# Design review: a nanobody against the plasmid pRiA4b Orf3-like domain protein

The target is the plasmid pRiA4b Orf3-like domain-containing protein from Gammaproteobacteria; the sequence used may be one domain of it. The binder is a 115-residue nanobody, numbered sequentially along the chain shown.

Target: MIHTIHLKLLDGMNANHAWGCSIELPSDFSLEEVHLAIQNALEFDDDHMYEFSISNSIRGKNVSEYTCDSDEIYKTTIENILESSKGKKIYYLFDYGDNWVFQISRSRKKPFTAELDTFYPRVIDESGVKPIQYPDWEE

Starting binder: EVQLVESGGGLVQTGDSLRLSCAASGSIYSGSIMAWFRQAPGKQRELVARVFGADSTTYADFAKVRFTISRDTAKQTVYLQMSSLRPEDTAVYYCAVSRGPDDYWGQGTQVTVSS

Predicted starting complex, target first:
Amino acid sequence: MIHTIHLKLLDGMNANHAWGCSIELPSDFSLEEVHLAIQNALEFDDDHMYEFSISNSIRGKNVSEYTCDSDEIYKTTIENILESSKGKKIYYLFDYGDNWVFQISRSRKKPFTAELDTFYPRVIDESGVKPIQYPDWEE
Amino acid sequence: EVQLVESGGGLVQTGDSLRLSCAASGSIYSGSIMAWFRQAPGKQRELVARVFGADSTTYADFAKVRFTISRDTAKQTVYLQMSSLRPEDTAVYYCAVSRGPDDYWGQGTQVTVSS
């Protein structure tokens, strides 16, 4: 089954503009695979550590944390984290130096059967100004 | 704009090995996803394997044991090493790249496995 998630830029050293997209991805993607799909959507280099967290707010106390060096990043699926985060928010943090923070949320679109002739994960509904991971210094 | 050129297809016998190559021209980020798909006669095109980032790979069930995907980031090239080929592996093999919302496809290379 294919799930649709929303990704929204919330913070970052170089996060100067609003941005978001939706990603269609297999429901059994691990959090590592979700991370890689997000890196592809951003056109970032996947060159830093990352984590997922569940919390009431971006600066609130985390209920759960999934760091890239833990076994849980490979065991927990997107379907699992969406279910376990009911009533709370999911955050994706990339690069502890530049502090890129995104919110992940469930789409109202129902899960659907994957199409064989389609490349998943698939980025749709992109809006705003795509962030630049390493802008020129004059910016 | 990304252009993809597959090579390495051909006619081989059951049990043979074959290595497919796909060279990408144009700008590809290291976070881009590269993949091989195949289309057998009368069937829909299906995923064979994909590679994420540096070395995270996913294989279709039929490919898990016999096929290996790899990439050379410096050359912007993805490979598919196919071993123990069977007649049912006969298909056009397509290279594909996902870069953000854009997907790019090659023209395909024919692989024919005779019994």

Every structure and binding outcome described here comes from a structure prediction model; none has been measured.

## The site

The modelled site pairs a greasy patch with an acidic rim. On the target, F29, L36, F119, P121 and V123 supply the hydrophobic surface, while E32, E33, E43, D45, D46 and D117 supply negative charge, and N40 sits among them as a polar anchor.

In the starting binder, I33, A35, F37, A96, S98 and D103 all touch the target's F119. The binder's F52 covers F29, L36 and P121, and its R45 forms a salt bridge with D117. In CDR3, S98 and the backbone of G100 both hydrogen-bond to N40. This starting binder is the first incumbent; each design below changes one residue of the incumbent of the moment.

## S30R

Binder residue S30 is in CDR1, where its side chain hydrogen-bonds to the backbone of the target's D45. The mutation replaces this small polar residue with a long, positively charged one.

Predicted binding verdict, S30R in the binder: improved. It becomes the incumbent. R30 now hydrogen-bonds to the backbone of D45 and D46 and lies against D45, and the neighbouring G31 gains a backbone hydrogen bond with F44. The longer side chain's extra reach is a plausible reason; whether its charge matters is not settled here.

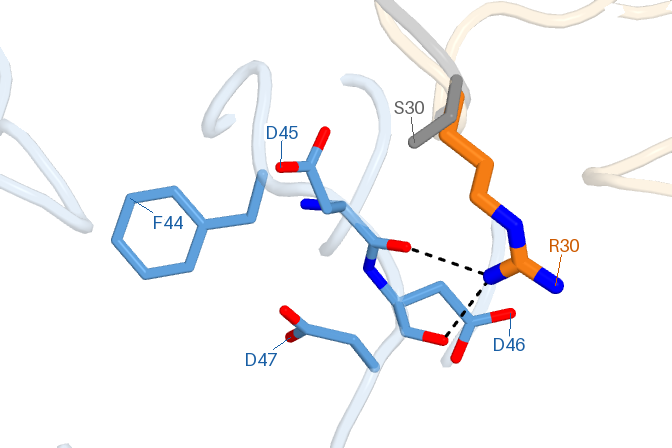
S30R, with the old side chain in gray, the new one in orange and target residues F44, D45, D46 and D47 in blue. In every panel, a dashed line is a polar contact in that particular model; the text goes by what most predictions agree on, which may be fewer bonds.

## I33L

I33, also in CDR1, sits in the greasy part of the interface, against the target's N40, F119 and P121. Leucine is equally hydrophobic and of similar size, but branches differently.

In the I33L variant, recognition of the target is predicted to be poorer than in the incumbent, which stays. L33 keeps F119 and P121 but loses N40, and the G31 bond with F44 disappears. The likely reason is shape, since greasiness barely changes.

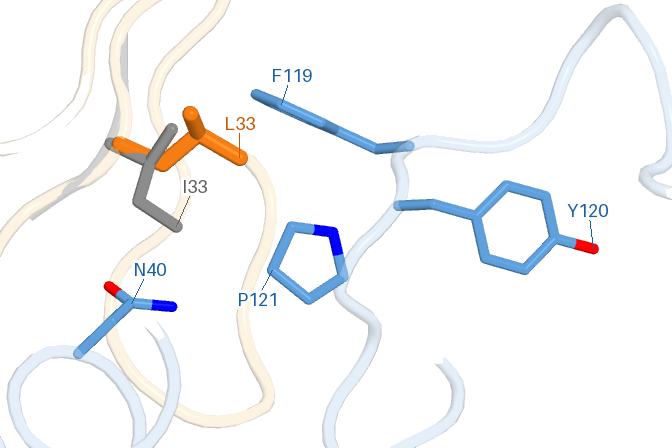
I33L beside target residues N40, F119, Y120 and P121.

## T58I

T58 in CDR2 hydrogen-bonds to the target's E33. Isoleucine is similar in bulk but has no polar group to offer.

The binder is changed by T58I, and what follows for binding is a predicted impairment, so the incumbent is kept. I58 makes no steady contact with the target, although F52 moves against E33. A hydrophobic side chain probably cannot replace a hydrogen bond to an acidic residue.

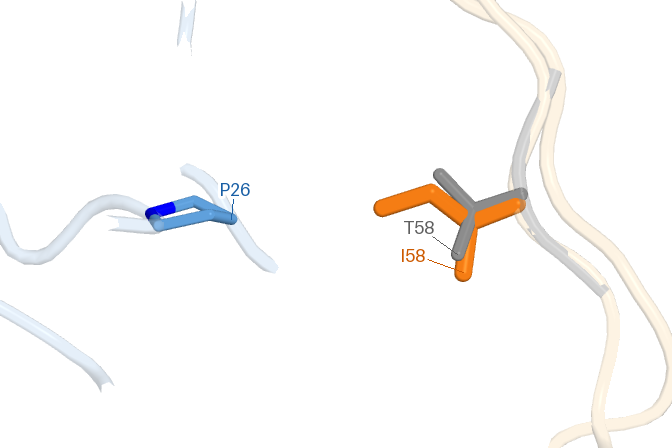
T58I, with the old binder laid onto the new pose and target residue P26 drawn.

## D103W

D103, near the end of CDR3, rests against the target's F119. Tryptophan offers a large aromatic surface to the same residue.

On the matter of D103W, binding suffers in the prediction, and the incumbent stands. W103 still touches F119, and the binder's W105 joins it there. Meanwhile I33 loses F119, and R45 loses its salt bridge with D117. The added bulk may crowd out contacts that were already working.

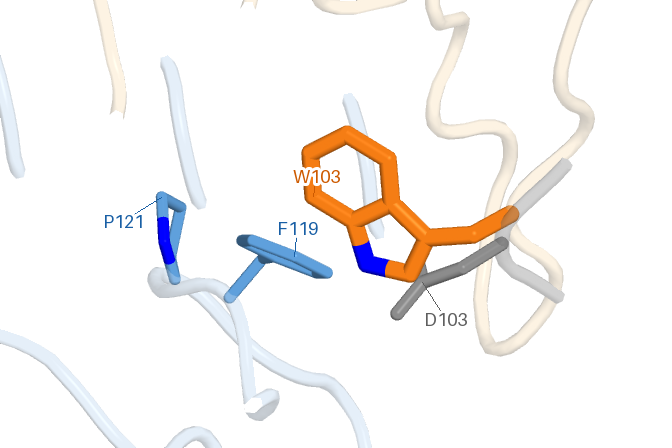
D103W beside target residues F119 and P121.

## G100Q

G100 in CDR3 has no side chain; its backbone pairs with the backbone of the target's N40. Glutamine introduces a long polar side chain at this close approach.

The change is G100Q, and its predicted effect on the binder's hold on the target is much looser. The incumbent remains. Q100 hydrogen-bonds to N40 and touches V123, but the backbone pairing is gone, as are the S98 bond to N40, the G31 bond with F44 and R99's packing against E43. There is probably little room here for a side chain.

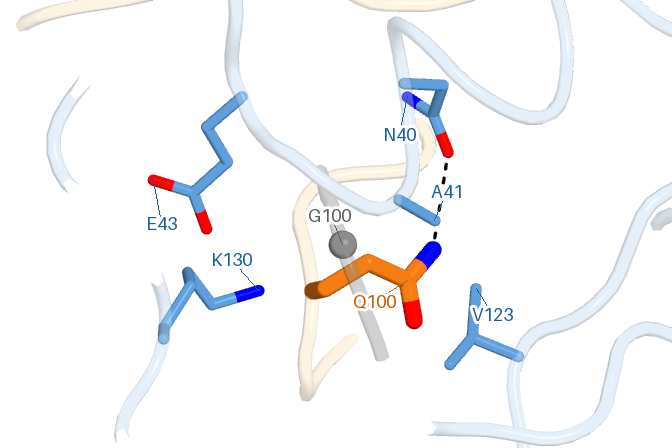
G100Q beside target residues N40, A41, E43, V123 and K130.

## G31I

G31 in CDR1 shares a backbone hydrogen bond with the target's F44. Isoleucine places a bulky, greasy side chain beside it.

Predicted binding verdict, G31I in the binder: worsened. The incumbent does not change. I31 leans on Q39, N40 and D46, while the bond with F44, the S98 bond to N40 and R45's packing on D117 are lost. A hydrophobic group is a poor match for such polar neighbours, which may explain the drop.

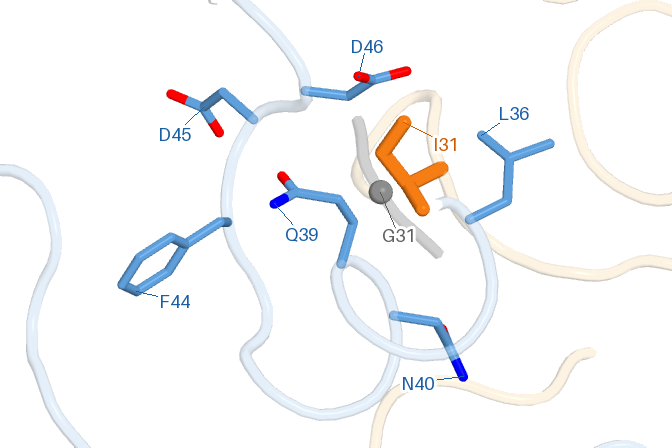
G31I beside target residues L36, Q39, N40, F44, D45 and D46.

## S56G

S56 in CDR2 hydrogen-bonds to the target's E32. Glycine removes the side chain altogether.

In the S56G variant, recognition of the target is predicted to be poorer than in the incumbent, which is retained. G56 makes only a glancing contact with L36, and R45 no longer packs against D117. Losing the polar group that answered E32 is the simplest explanation.

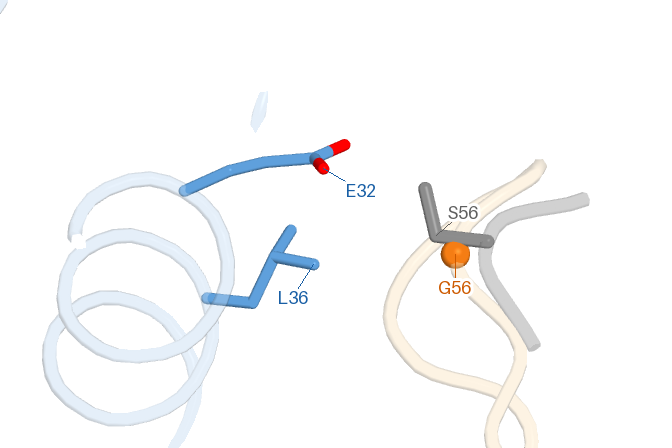
S56G beside target residues E32 and L36.

## F52Y

F52 in CDR2 covers the target's F29, L36 and P121. Tyrosine keeps the aromatic ring and adds a hydroxyl.

The binder is changed by F52Y, and the expected consequence for binding is impairment. The incumbent holds its place. Y52 hydrogen-bonds to E33 and still touches L36, but it gives up F29 and P121. The new polar contact seems not to repay the lost hydrophobic ones.

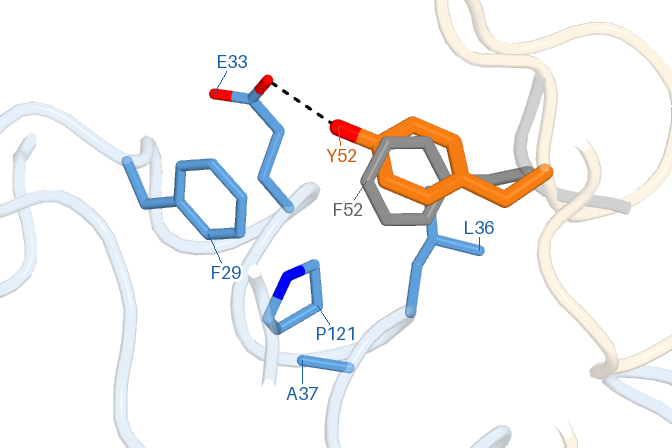
F52Y beside target residues F29, E33, L36, A37 and P121.

## I33Y

This mutation returns to I33, which lies against the target's N40, F119 and P121. Tyrosine is much larger, aromatic and partly polar.

On the matter of I33Y, binding suffers badly in the prediction, and the incumbent stays. Y33 keeps all three contacts, adds L36 and A37, and hydrogen-bonds to the backbone of A37. The contacts therefore do not explain the loss; a side chain too large for the space is one possibility.

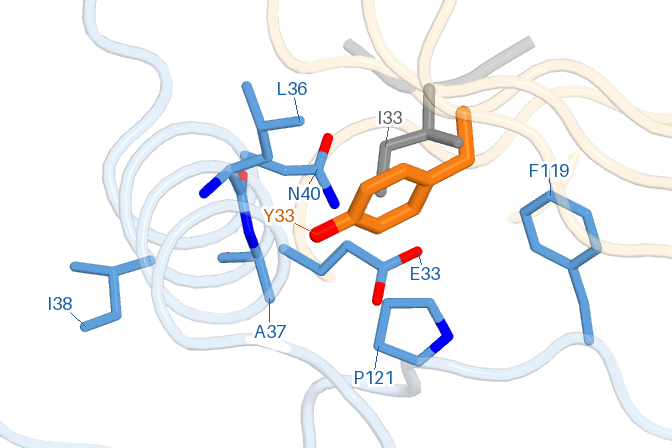
I33Y beside target residues E33, L36, A37, I38, N40, F119 and P121.

## G100S

Here G100, whose backbone pairs with that of the target's N40, receives one of the smallest side chains available.

The change is G100S, and the binder's modelled hold on the target becomes much looser, leaving the incumbent in place. S100 only grazes E43, E126 and K130, and the pairing with N40 is lost. Y29 gains a hydrogen bond to E43 and W105 reaches F119, but R30, F52 and R99 each lose a contact. As with glutamine, the lost backbone pairing is the likeliest cause.

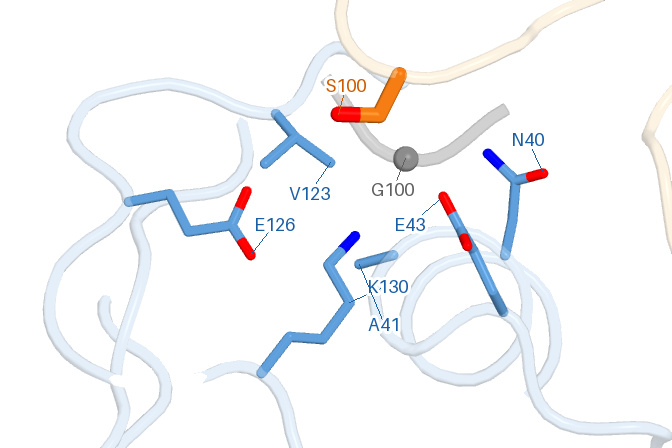
G100S beside target residues N40, A41, E43, V123, E126 and K130.

## T58N

T58 hydrogen-bonds to the target's E33. Asparagine is also polar, with an amide in place of the hydroxyl.

Predicted binding verdict, T58N in the binder: improved. This design, carrying S30R and T58N, is the new incumbent. N58 keeps the hydrogen bond to E33, while F52 loses P121. Retained polarity fits the position, but the contacts do not show why asparagine surpasses threonine.

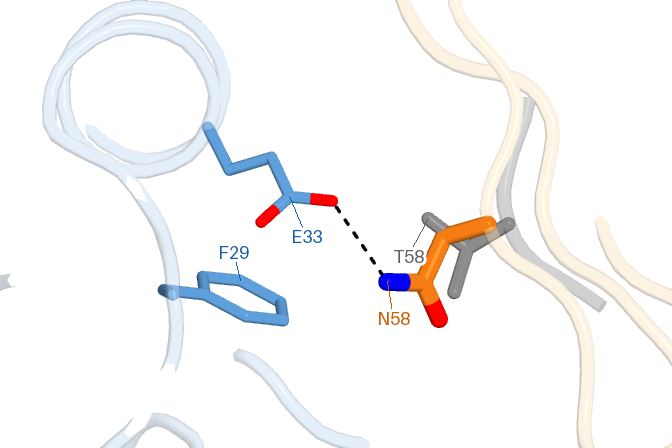
T58N beside target residues F29 and E33.

## P101R

P101 in CDR3 packs on the target's V123. Arginine brings length and positive charge close to the acidic E126.

In the P101R variant, recognition of the target is predicted to be about equal to that of the incumbent, which is kept. R101 still covers V123 and forms a salt bridge with E126, and F37 touches T118. The contacts do not reveal why the added salt bridge brings no gain; perhaps holding a flexible side chain in place offsets it.

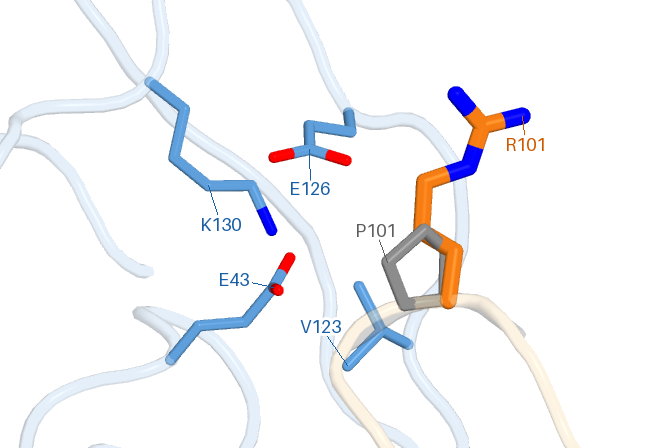
P101R beside target residues E43, V123, E126 and K130.

## R99K

R99 in CDR3 packs on the target's E43 and forms a salt bridge with it. Lysine keeps the positive charge on a different side chain.

The binder is changed by R99K, and the model expects no real net effect on binding. The incumbent stays. K99 only brushes N40 and E43, and the salt bridge is gone. That bridge probably contributes little.

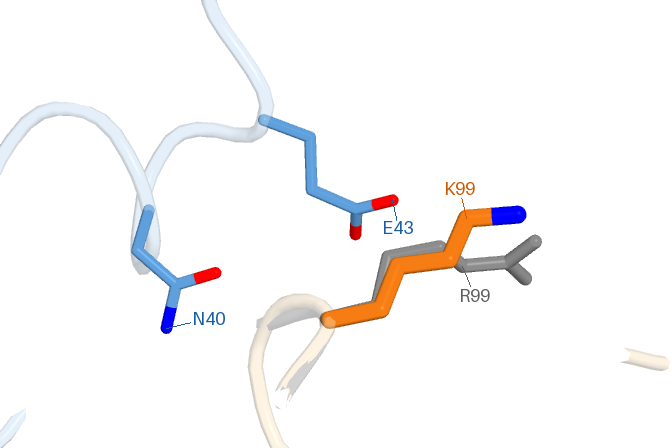
R99K beside target residues N40 and E43.

## S98H

S98 in CDR3 hydrogen-bonds to the target's N40 and packs on F119. Histidine is larger and carries an aromatic ring.

On the matter of S98H, binding suffers in the prediction, so the incumbent is unchanged. H98 still packs on F119 and hydrogen-bonds to the backbone of F119 and P121, but the bond to N40 is lost and D103 leaves F119. The new bonds apparently do not make up for the one to N40.

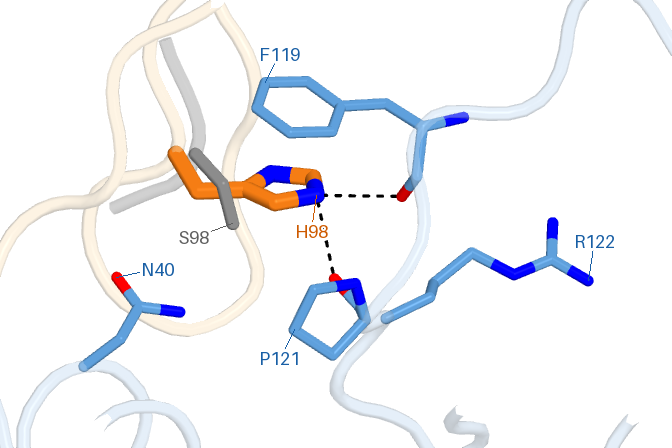
S98H beside target residues N40, F119, P121 and R122.

## S98D

At the same position, aspartate is closer to serine in size but adds a negative charge.

The change is S98D, and the predicted effect on the binder's hold is much looser. The incumbent remains. D98 keeps F119 but loses N40, and R99 loses its salt bridge with E43. Negative charge is a likely liability on a site this acidic.

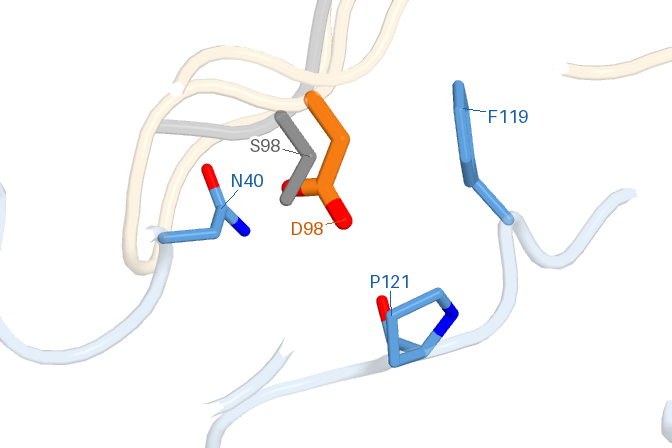
S98D beside target residues N40, F119 and P121.

## R30I

R30, introduced by S30R, packs on the target's D45 in the incumbent. Isoleucine removes its charge and polarity.

Predicted binding verdict, R30I in the binder: roughly steady. The incumbent keeps R30. I30 makes only slight contact with D45. In this background, then, the arginine's charge seems dispensable.

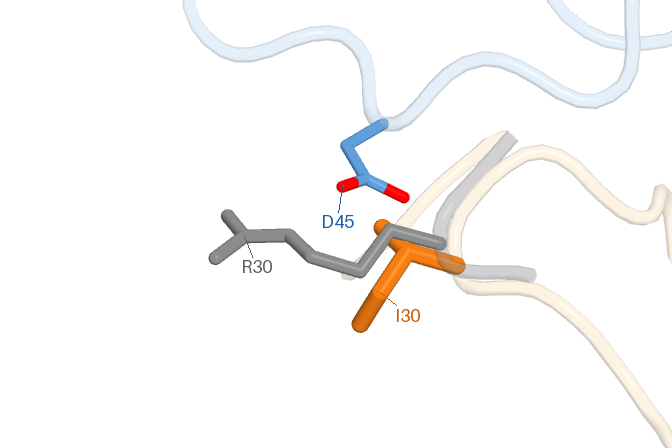
R30I beside target residue D45.

## G31S

G31 shares a backbone hydrogen bond with the target's F44. Serine adds a small polar side chain.

In the G31S variant, recognition of the target is predicted to be improved over the incumbent, which it replaces. The side chain of S31 hydrogen-bonds to the backbone of Q39 and F44 and packs on Q39. R30, R99 and D103 each lose a contact. A small polar group probably suits these neighbours better than isoleucine's greasy bulk.

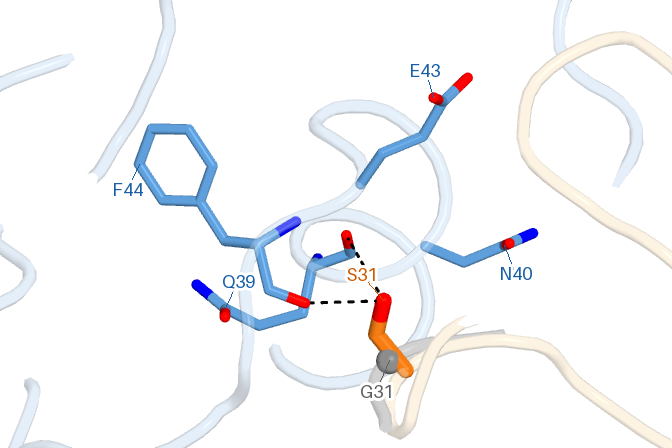
G31S beside target residues Q39, N40, E43 and F44.

## The final design

The overall best carries S30R, T58N and G31S. It is predicted to bind far better than the starting binder, with a confidently modelled interface.

Final binder: EVQLVESGGGLVQTGDSLRLSCAASGSIYRSSIMAWFRQAPGKQRELVARVFGADSTNYADFAKVRFTISRDTAKQTVYLQMSSLRPEDTAVYYCAVSRGPDDYWGQGTQVTVSS

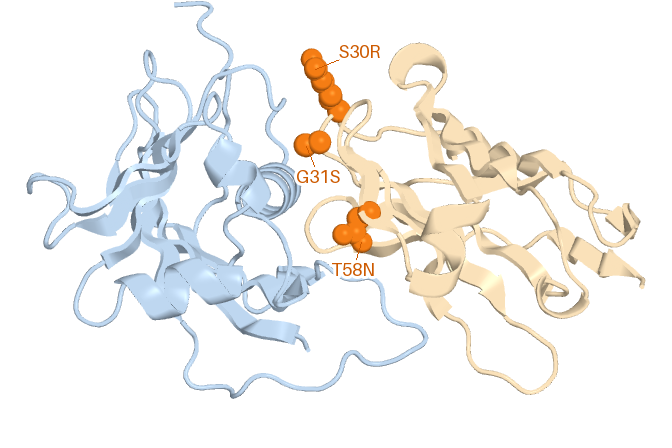
The whole final complex, with the target in pale blue, the binder in pale orange and the side chains that differ from the start as orange spheres.

## What this target wants from a binder

The predictions favor a compact hydrophobic core with small polar groups around it. At 33, isoleucine is preferred to both leucine and tyrosine; at 52, phenylalanine is preferred to tyrosine. A35, F37 and A96 also touch the target's F119, and R45 meets D117, but none of these was varied.

Around that core, side chains that can hydrogen-bond do best: serine at 56 for E32, asparagine at 58 for E33, and serine at 31 for the backbone of Q39 and F44. Serine at 98 should stay, holding N40 and F119 together. Glycine at 100 should stay bare, since both side chains tried there are predicted to cost a great deal.

Positions 30, 99 and 101 are more forgiving. Arginine helps at 30 when it replaces serine, yet isoleucine later does about as well, so its charge should not be credited with the gain. The things to avoid are greasy side chains facing the acidic rim, negative charge at 98, and bulk at 33, 100 or 103. A longer contact list is no guarantee either: I33Y adds contacts and is still predicted to bind far worse.